Substitutions in a minibinder against bacterial DNA topoisomerase I

The target is bacterial DNA topoisomerase I, possibly a single domain of it: MKGDEPIGVHPDTGVPIYVKTGRFGPYVEMTLEAGDWKLETGKKKTRGRPKTAAKRASIPKGTDLSQVTLADAVKYLSLPRELGNHPSTGKAVFSNTGRFGPYVGSDGEFRSIKKSPSNGLRASDPYTITLDEALDLLSAPKKPPKGVEVVKELGKHPRTGKLLVLYKSKQGLFLKKGLRRIYLPDSVSPDSLTPAEAAEYLK

The starting binder is: MSIEEIEEAADAFRLIEEYQFLLLRKIENGDISAEEAKRRSKEIDKLEDIIYEKFENFDEDEEEYWKENQ

Predicted starting complex, target first:
Amino acid sequence: MKGDEPIGVHPDTGVPIYVKTGRFGPYVEMTLEAGDWKLETGKKKTRGRPKTAAKRASIPKGTDLSQVTLADAVKYLSLPRELGNHPSTGKAVFSNTGRFGPYVGSDGEFRSIKKSPSNGLRASDPYTITLDEALDLLSAPKKPPKGVEVVKELGKHPRTGKLLVLYKSKQGLFLKKGLRRIYLPDSVSPDSLTPAEAAEYLK
Amino acid sequence: MSIEEIEEAADAFRLIEEYQFLLLRKIENGDISAEEAKRRSKEIDKLEDIIYEKFENFDEDEEEYWKENQ
Repeated sequence: MKGDEPIGVHPDTGVPIYVKTGRFGPYVEMTLEAGDWKLETGKKKTRGRPKTAAKRASIPKGTDLSQVTLADAVKYLSLPRELGNHPSTGKAVFSNTGRFGPYVGSDGEFRSIKKSPSNGLRASDPYTITLDEALDLLSAPKKPPKGVEVVKELGKHPRTGKLLVLYKSKQGLFLKKGLRRIYLPDSVSPDSLTPAEAAEYLK
Repeated sequence: MSIEEIEEAADAFRLIEEYQFLLLRKIENGDISAEEAKRRSKEIDKLEDIIYEKFENFDEDEEEYWKENQ
């Protein structure tokens, strides 16, 4: 229970695991040993690597820290979990949990993992989801936010080749520039907007 | 914070978490020096600070997002 004593050792590595509290809430921490990685010279070292190489995992919100077991900590430390490679892109596919709940990800694309409504059990969660299940989630179209509608796919940006999409909210028609919304003048008609004109608004 | 801003923040944190995952893999494989790993870790800390500072009531907004979006 004390934060300066380990709750146990990881069964696979023998490395002590600690419960700590940080700026972003409680977490478990395991220090990676120097023998777990190669140095730039190729020479192996048994120990002596700086403690800055620690693996940490958040403890889920609402968890009673006094009841966190070693098995719980090992489970938390299994994330992020590499599931394999995406067959089309070759990029890693992983499962994780974060500030906005459990999800799968690959190459900057993410999809939430939803809990089953019927009995509270999860056929898919970040600790057990398979590559095939993650690929199914990643293949689904990402829904726009509530109150936002896809009006039209305009075509490819003439310089970058990225797909340009016209959206609508109650504030009006807009294009996305990264995380920002660039609202268009009321005079713009969706029927006549070209990819080149959209690209000019995105400058 | 609006709902749309919350969802964009979620994706921003997930991108940071993906980068951390890939960085950890590089460290474990010995593909990156200890100095470079430390430098990249500081960059991640700065990005998280920027996002956290923008969302004054972030914990409340995150909890509301969960209730609305499961």

All structures and binding outcomes here are computed predictions, and none has been measured experimentally.

Trial 1. What does E7K, in the binder's first helix, do to the starting design, our initial parent?

Prediction: Computed affinity falls. Binder Glu7 rests against target Pro145, whereas the variant has no reliably modelled placement. A positive side chain may be unwelcome near the target's Lys142 and Lys143.

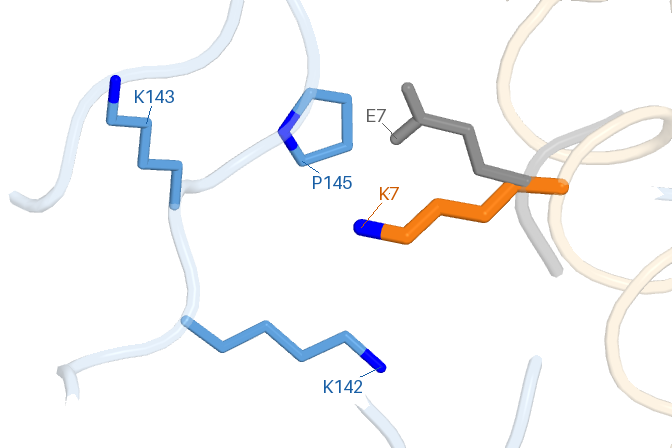
E7K on the parent's pose near target Lys142, Lys143 and Pro145, with the old side chain gray, the new orange and target residues blue. These views use one predicted model apiece and draw its polar contacts as dashes; some don't hold up in repeat predictions, and the text doesn't count them.

Trial 2. How does the parent respond to E8M/R25Y, both in helix 1?

Prediction: The pair is predicted to weaken binding, and the pose becomes uncertain. Binder Glu8 only grazes target Lys176 and Leu179, but binder Arg25 forms a salt bridge with target Glu82. Tyrosine cannot replace that charge pairing, though either substitution could be responsible.

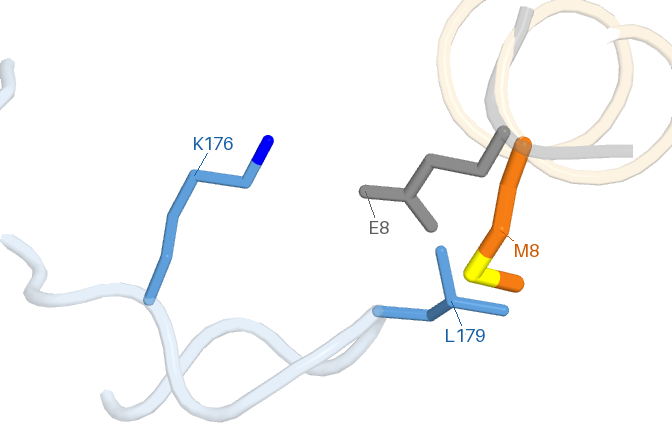
E8M on the parent's pose, beside target Lys176 and Leu179.

Trial 3. What happens with R25E alone?

Prediction: The variant is a poorer predicted binder, with no dependable pose. Glutamate would face target Glu82 with a like charge. Both replacements of binder Arg25 thus fit the idea that its salt bridge matters.

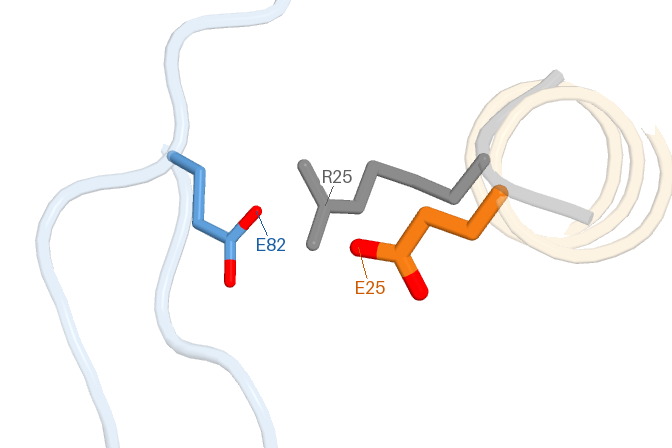
R25E on the parent's pose, beside target Glu82.

Trial 4. What follows from E4Y/R14K in helix 1?

Prediction: Predicted affinity falls, and the binder's placement is unresolved. In the parent, Glu4 pairs with target Arg181. Binder Arg14 lies against target Tyr103 and Phe110 and hydrogen-bonds to Ser112 and the Phe100 backbone. Tyrosine removes a charge and lysine lacks arginine's flat end, so either could hurt.

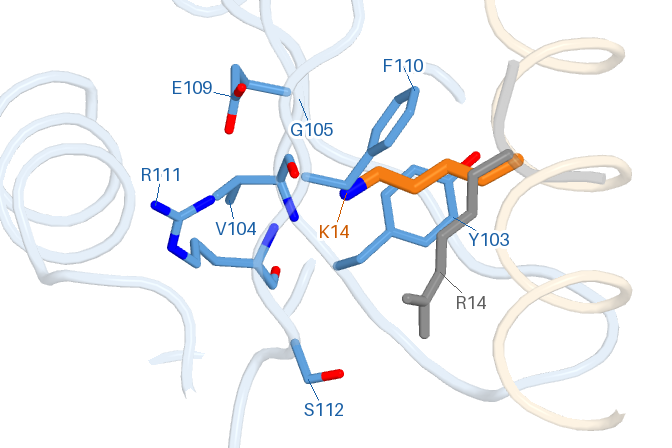
R14K on the parent's pose, near target Tyr103, Phe110 and Ser112.

Trial 5. How does R14F/S33N, in helix 1 and the following loop, compare?

Prediction: It is predicted to strengthen binding and becomes the parent. Binder Phe14 gives up arginine's hydrogen bonds and nestles among target Phe100, Tyr103 and Phe110, suggesting that this aromatic patch welcomes another ring. Binder position 33 makes no consistent contact before or after. Phe14 is the likelier cause, but it is not tested alone, and the whole pose shifts.

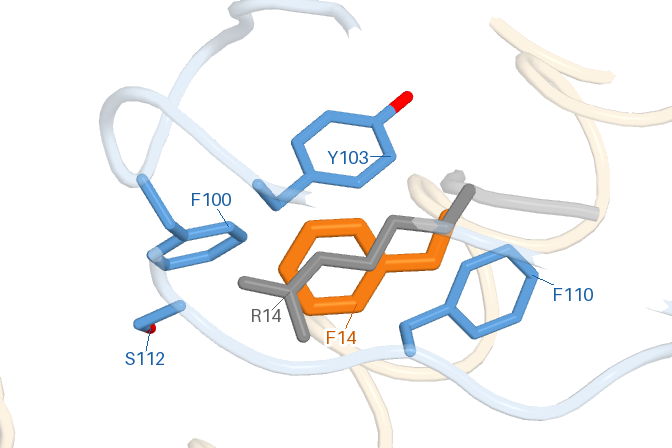
R14F with target Phe100, Tyr103, Phe110 and Ser112.

Trial 6. What is the effect of I3W/F14I in helix 1?

Prediction: Predicted affinity falls sharply, leaving no trustworthy pose. Binder Ile3 only brushes target Pro145 and Lys146, while binder Phe14 occupies the aromatic patch. Branched isoleucine may fit that patch less well than a flat side chain, although the bulky tryptophan could also contribute.

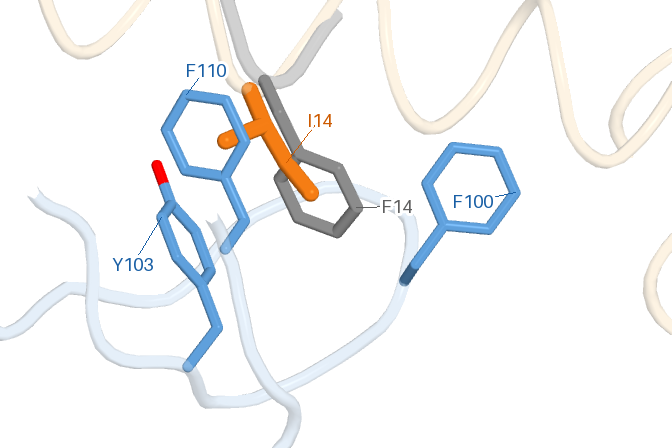
F14I on the parent's pose, among target Phe100, Tyr103 and Phe110.

Trial 7. What do Y52F/E62A, in helices 2 and 3, bring?

Prediction: The result is a better predicted binder and the new parent. Binder Tyr52 lies against target Phe24, and Phe52 touches Arg23 as well. Binder Glu62 has no lasting contact, while Ala62 just reaches target Phe100. Shedding polar groups near these rings may help, but the two effects cannot be separated.

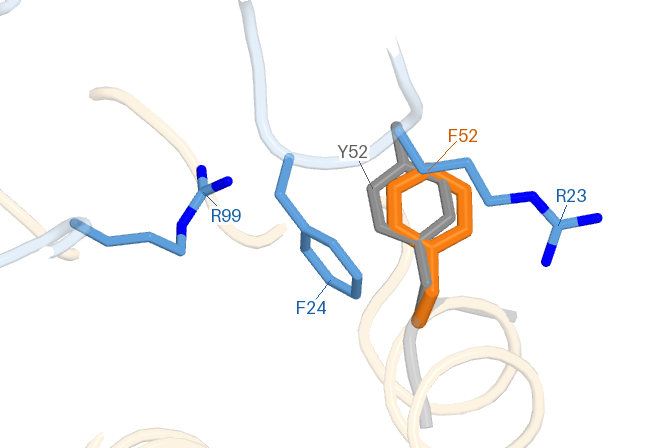
Y52F with target Arg23, Phe24 and Arg99.

Trial 8. How does E18R/Q70E, in helix 1 and at the C-terminus, fare?

Prediction: It is predicted to weaken binding greatly, with no convincing pose. Binder Glu18 touches target Phe94, Asp107 and Phe110 and hydrogen-bonds to the backbone of Asp107 and Gly108. Arginine cannot accept such bonds, a plausible cause. Binder Gln70, which touches target Ser112, changes too.

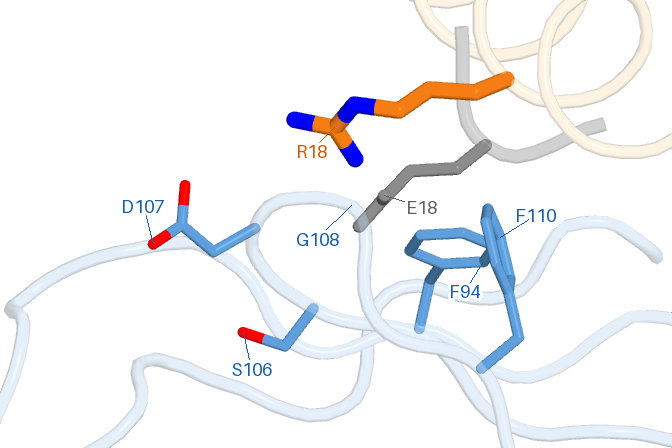
E18R near target Phe94, Asp107, Gly108 and Phe110.

Trial 9. What comes of L15K/E28Y in helix 1?

Prediction: Predicted affinity rises, and both substitutions are carried forward. Binder Glu28 scarcely reaches target Lys55, whereas Tyr28 hydrogen-bonds to it and leans on target Leu32. Binder Lys15 keeps leucine's contact with target Phe110 but loses Leu179. Tyrosine's pairing of ring and hydroxyl may explain the gain, though neither substitution is isolated.

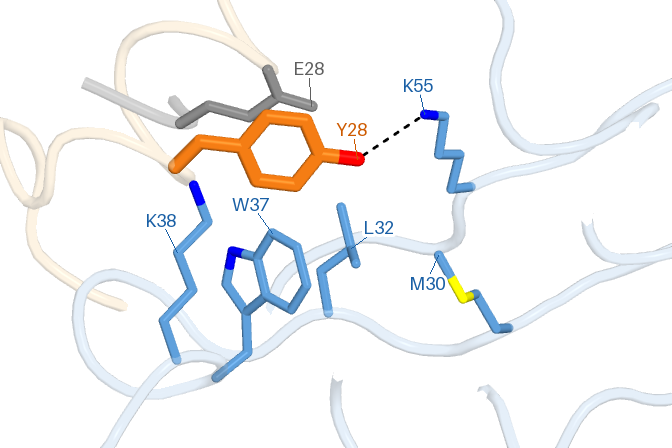
E28Y near target Leu32, Trp37 and Lys55.

Trial 10. What does D61L in helix 3 do?

Prediction: This variant is a better predicted binder and takes over as parent. Binder Asp61 has no stable contact, and Leu61 merely skims target Phe100, too little to explain the gain. The effect may be indirect, since binder Ala9 and Phe13 now meet target Phe100 and Phe24, respectively.

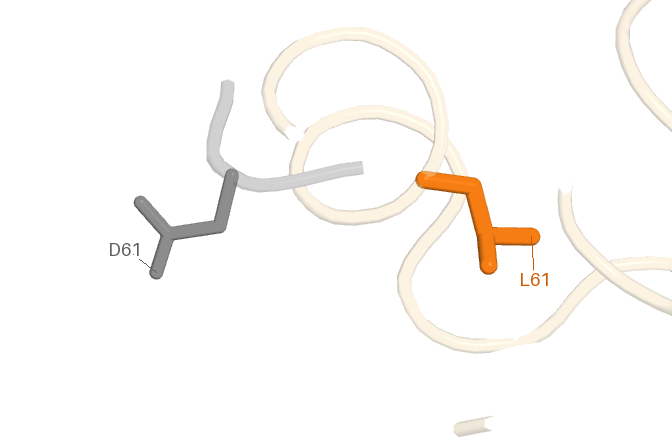
D61L, with the earlier binder laid onto the new pose and no target residue close enough to draw.

Trial 11. How does N29R/A62M, in helices 1 and 3, affect binding?

Prediction: Predicted affinity falls, so the parent stays. Binder Asn29 hardly touches target Trp37, and Arg29 gains a salt bridge with target Glu82. However, binder Ala62 now sits against target Arg99 and Phe100, and Met62 retains only Phe100. Position 62 may prefer a small residue, and an added salt bridge evidently guarantees nothing.

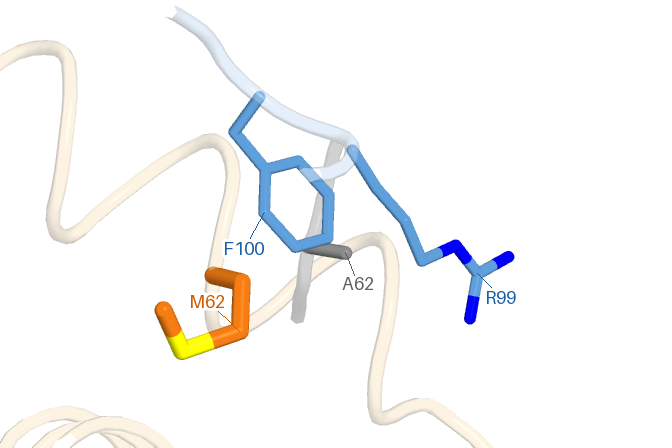
A62M beside target Arg99 and Phe100.

Trial 12. What is the outcome of I51F in helix 2?

Prediction: Predicted affinity is about unchanged, and the substitution is not kept. Binder Ile51 grazes target Phe24, while Phe51 packs against both Phe24 and Phe100. Losses elsewhere may offset this: binder Asp45's salt bridge with target Arg56 and binder Asp59's backbone hydrogen bond to target Arg99.

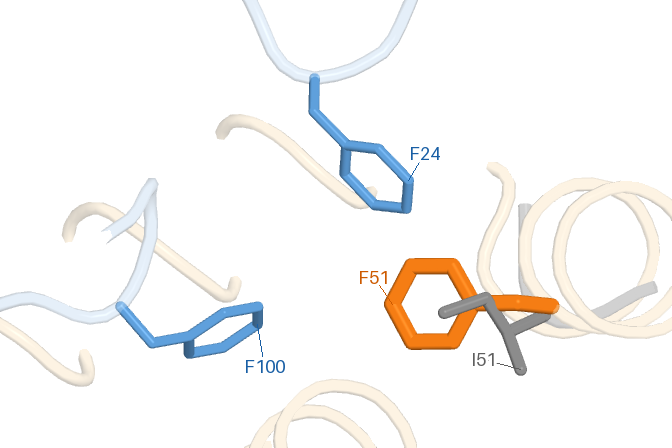
I51F with target Phe24 and Phe100.

Trial 13. What happens with E8D/A10Y in helix 1?

Prediction: The variant is a much poorer predicted binder. Binder position 8 trades contact with target Leu179 for a salt bridge with Arg181. Binder Tyr10 touches target Phe100 as alanine does, but neighboring Ala9 loses that contact. The larger ring may push the helix out of place, though Asp8 could share the blame.

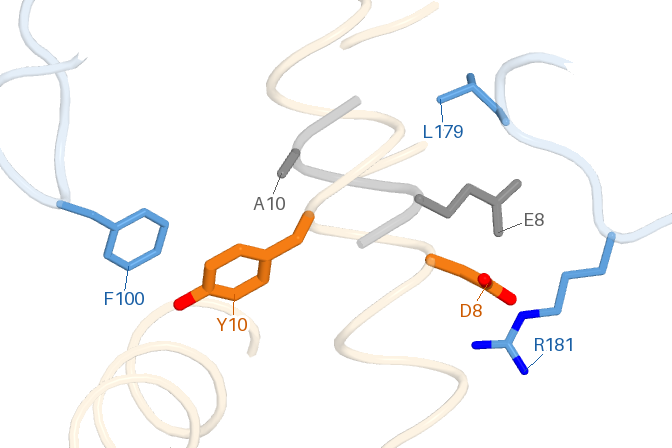
A10Y/E8D with target Phe100, Leu179 and Arg181.

Trial 14. And what of A10F/E18K, in the same helix?

Prediction: Predicted affinity drops steeply, and no pose is credible. Phenylalanine puts bulk where binder Ala10 meets target Phe100, and lysine cannot accept binder Glu18's hydrogen bonds from the target backbone. Both suspicions agree with earlier trials, but neither is isolated.

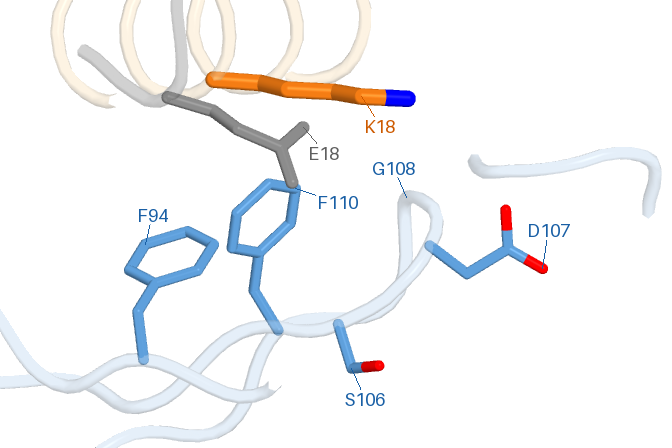
E18K near target Phe94, Asp107, Gly108 and Phe110.

Trial 15. How does E4R/L61F, in helices 1 and 3, compare?

Prediction: The pair is predicted to weaken binding substantially. Binder Glu4's salt bridge with target Arg181 disappears, and Arg4, probably repelled, finds no steady partner. Binder Phe61 also loses leucine's light touch on target Phe100, and the contacts gained by binder Ala9 and Phe13 in trial 10 vanish. Either substitution may be at fault.

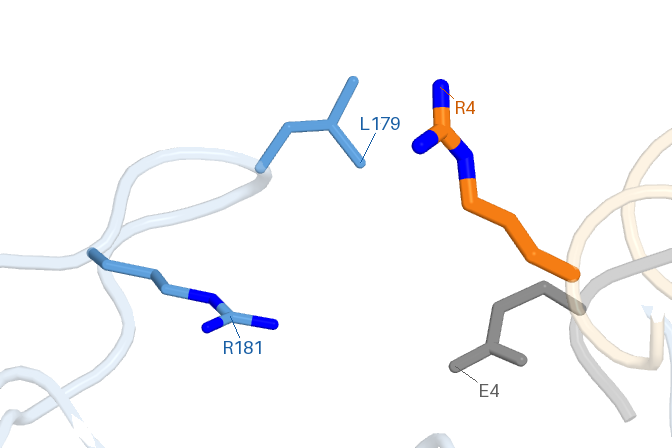
E4R near target Leu179 and Arg181.

Trial 16. What does L24E in helix 1 change?

Prediction: Predicted affinity holds roughly level, and the parent is retained. Binder Leu24 lies against target Lys55 and Pro80. Glu24 exchanges Pro80 for Leu32 and forms a salt bridge with Lys55, apparently an even trade.

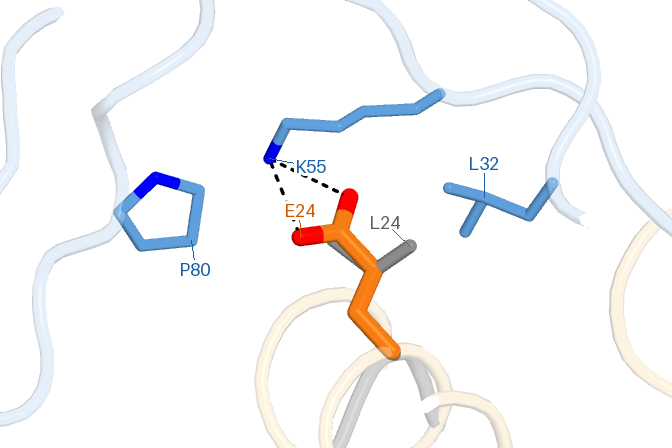
L24E with target Leu32, Lys55 and Pro80.

Trial 17. What results from I51M/N69T, in helices 2 and 3?

Prediction: This is a poorer predicted binder than the parent. Binder Met51 loses isoleucine's faint contact with target Phe24. Binder Asn69 rests on target Ser112 and Lys114, while Thr69 hydrogen-bonds to Ser112 but leaves Lys114. The new bond may not repay the lost packing.

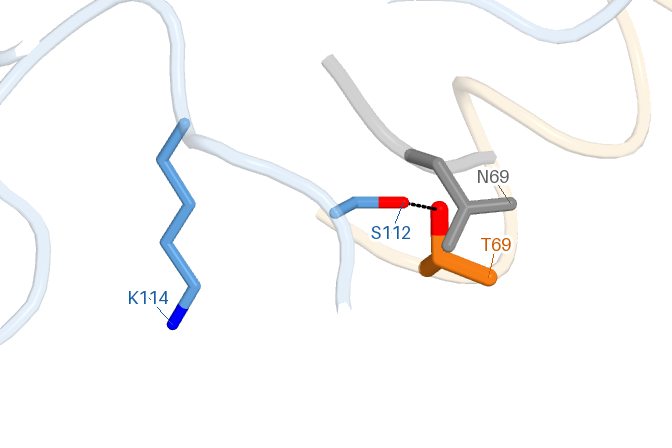
N69T with target Ser112 and Lys114.

The best design comes from trial 10 and carries R14F/L15K/E28Y/S33N/Y52F/D61L/E62A. It is a far better predicted binder than the start, with a confidently modelled interface.

Its sequence is: MSIEEIEEAADAFFKIEEYQFLLLRKIYNGDINAEEAKRRSKEIDKLEDIIFEKFENFDELAEEYWKENQ

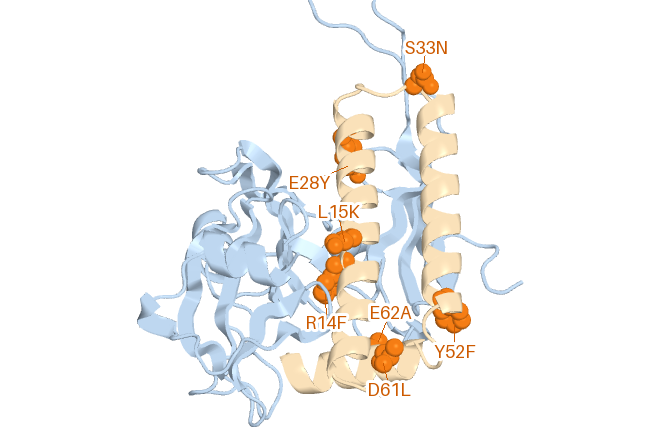
The final complex, with the target pale blue, the binder pale orange and side chains that differ from the start as orange spheres.

The predictions favor covering the target's aromatic residues with side chains of fitting size. Binder Phe14 meets target Phe100, Tyr103 and Phe110, while binder Phe13, Phe52 and Phe58 cover target Phe24. Around target Phe100, they favor alanine at binder positions 10 and 62, with leucine nearby at 61. Further along, binder Phe21 lies against target Pro80 and Phe94, and binder Tyr28 suits target Leu32 and Lys55.

They also favor keeping the binder's polar anchors: Glu18 for the target's Asp107 and Gly108 backbone, Arg25 for target Glu82, and Glu4 for target Arg181. Charge reversals at binder positions 4, 7, 18 and 25, large rings at 10 and isoleucine at 14 all accompany weaker predicted binding, though only those at 7 and 25 are tested alone. Phenylalanine at 51 and glutamate at 24 are tolerated, but their new contacts bring no predicted gain.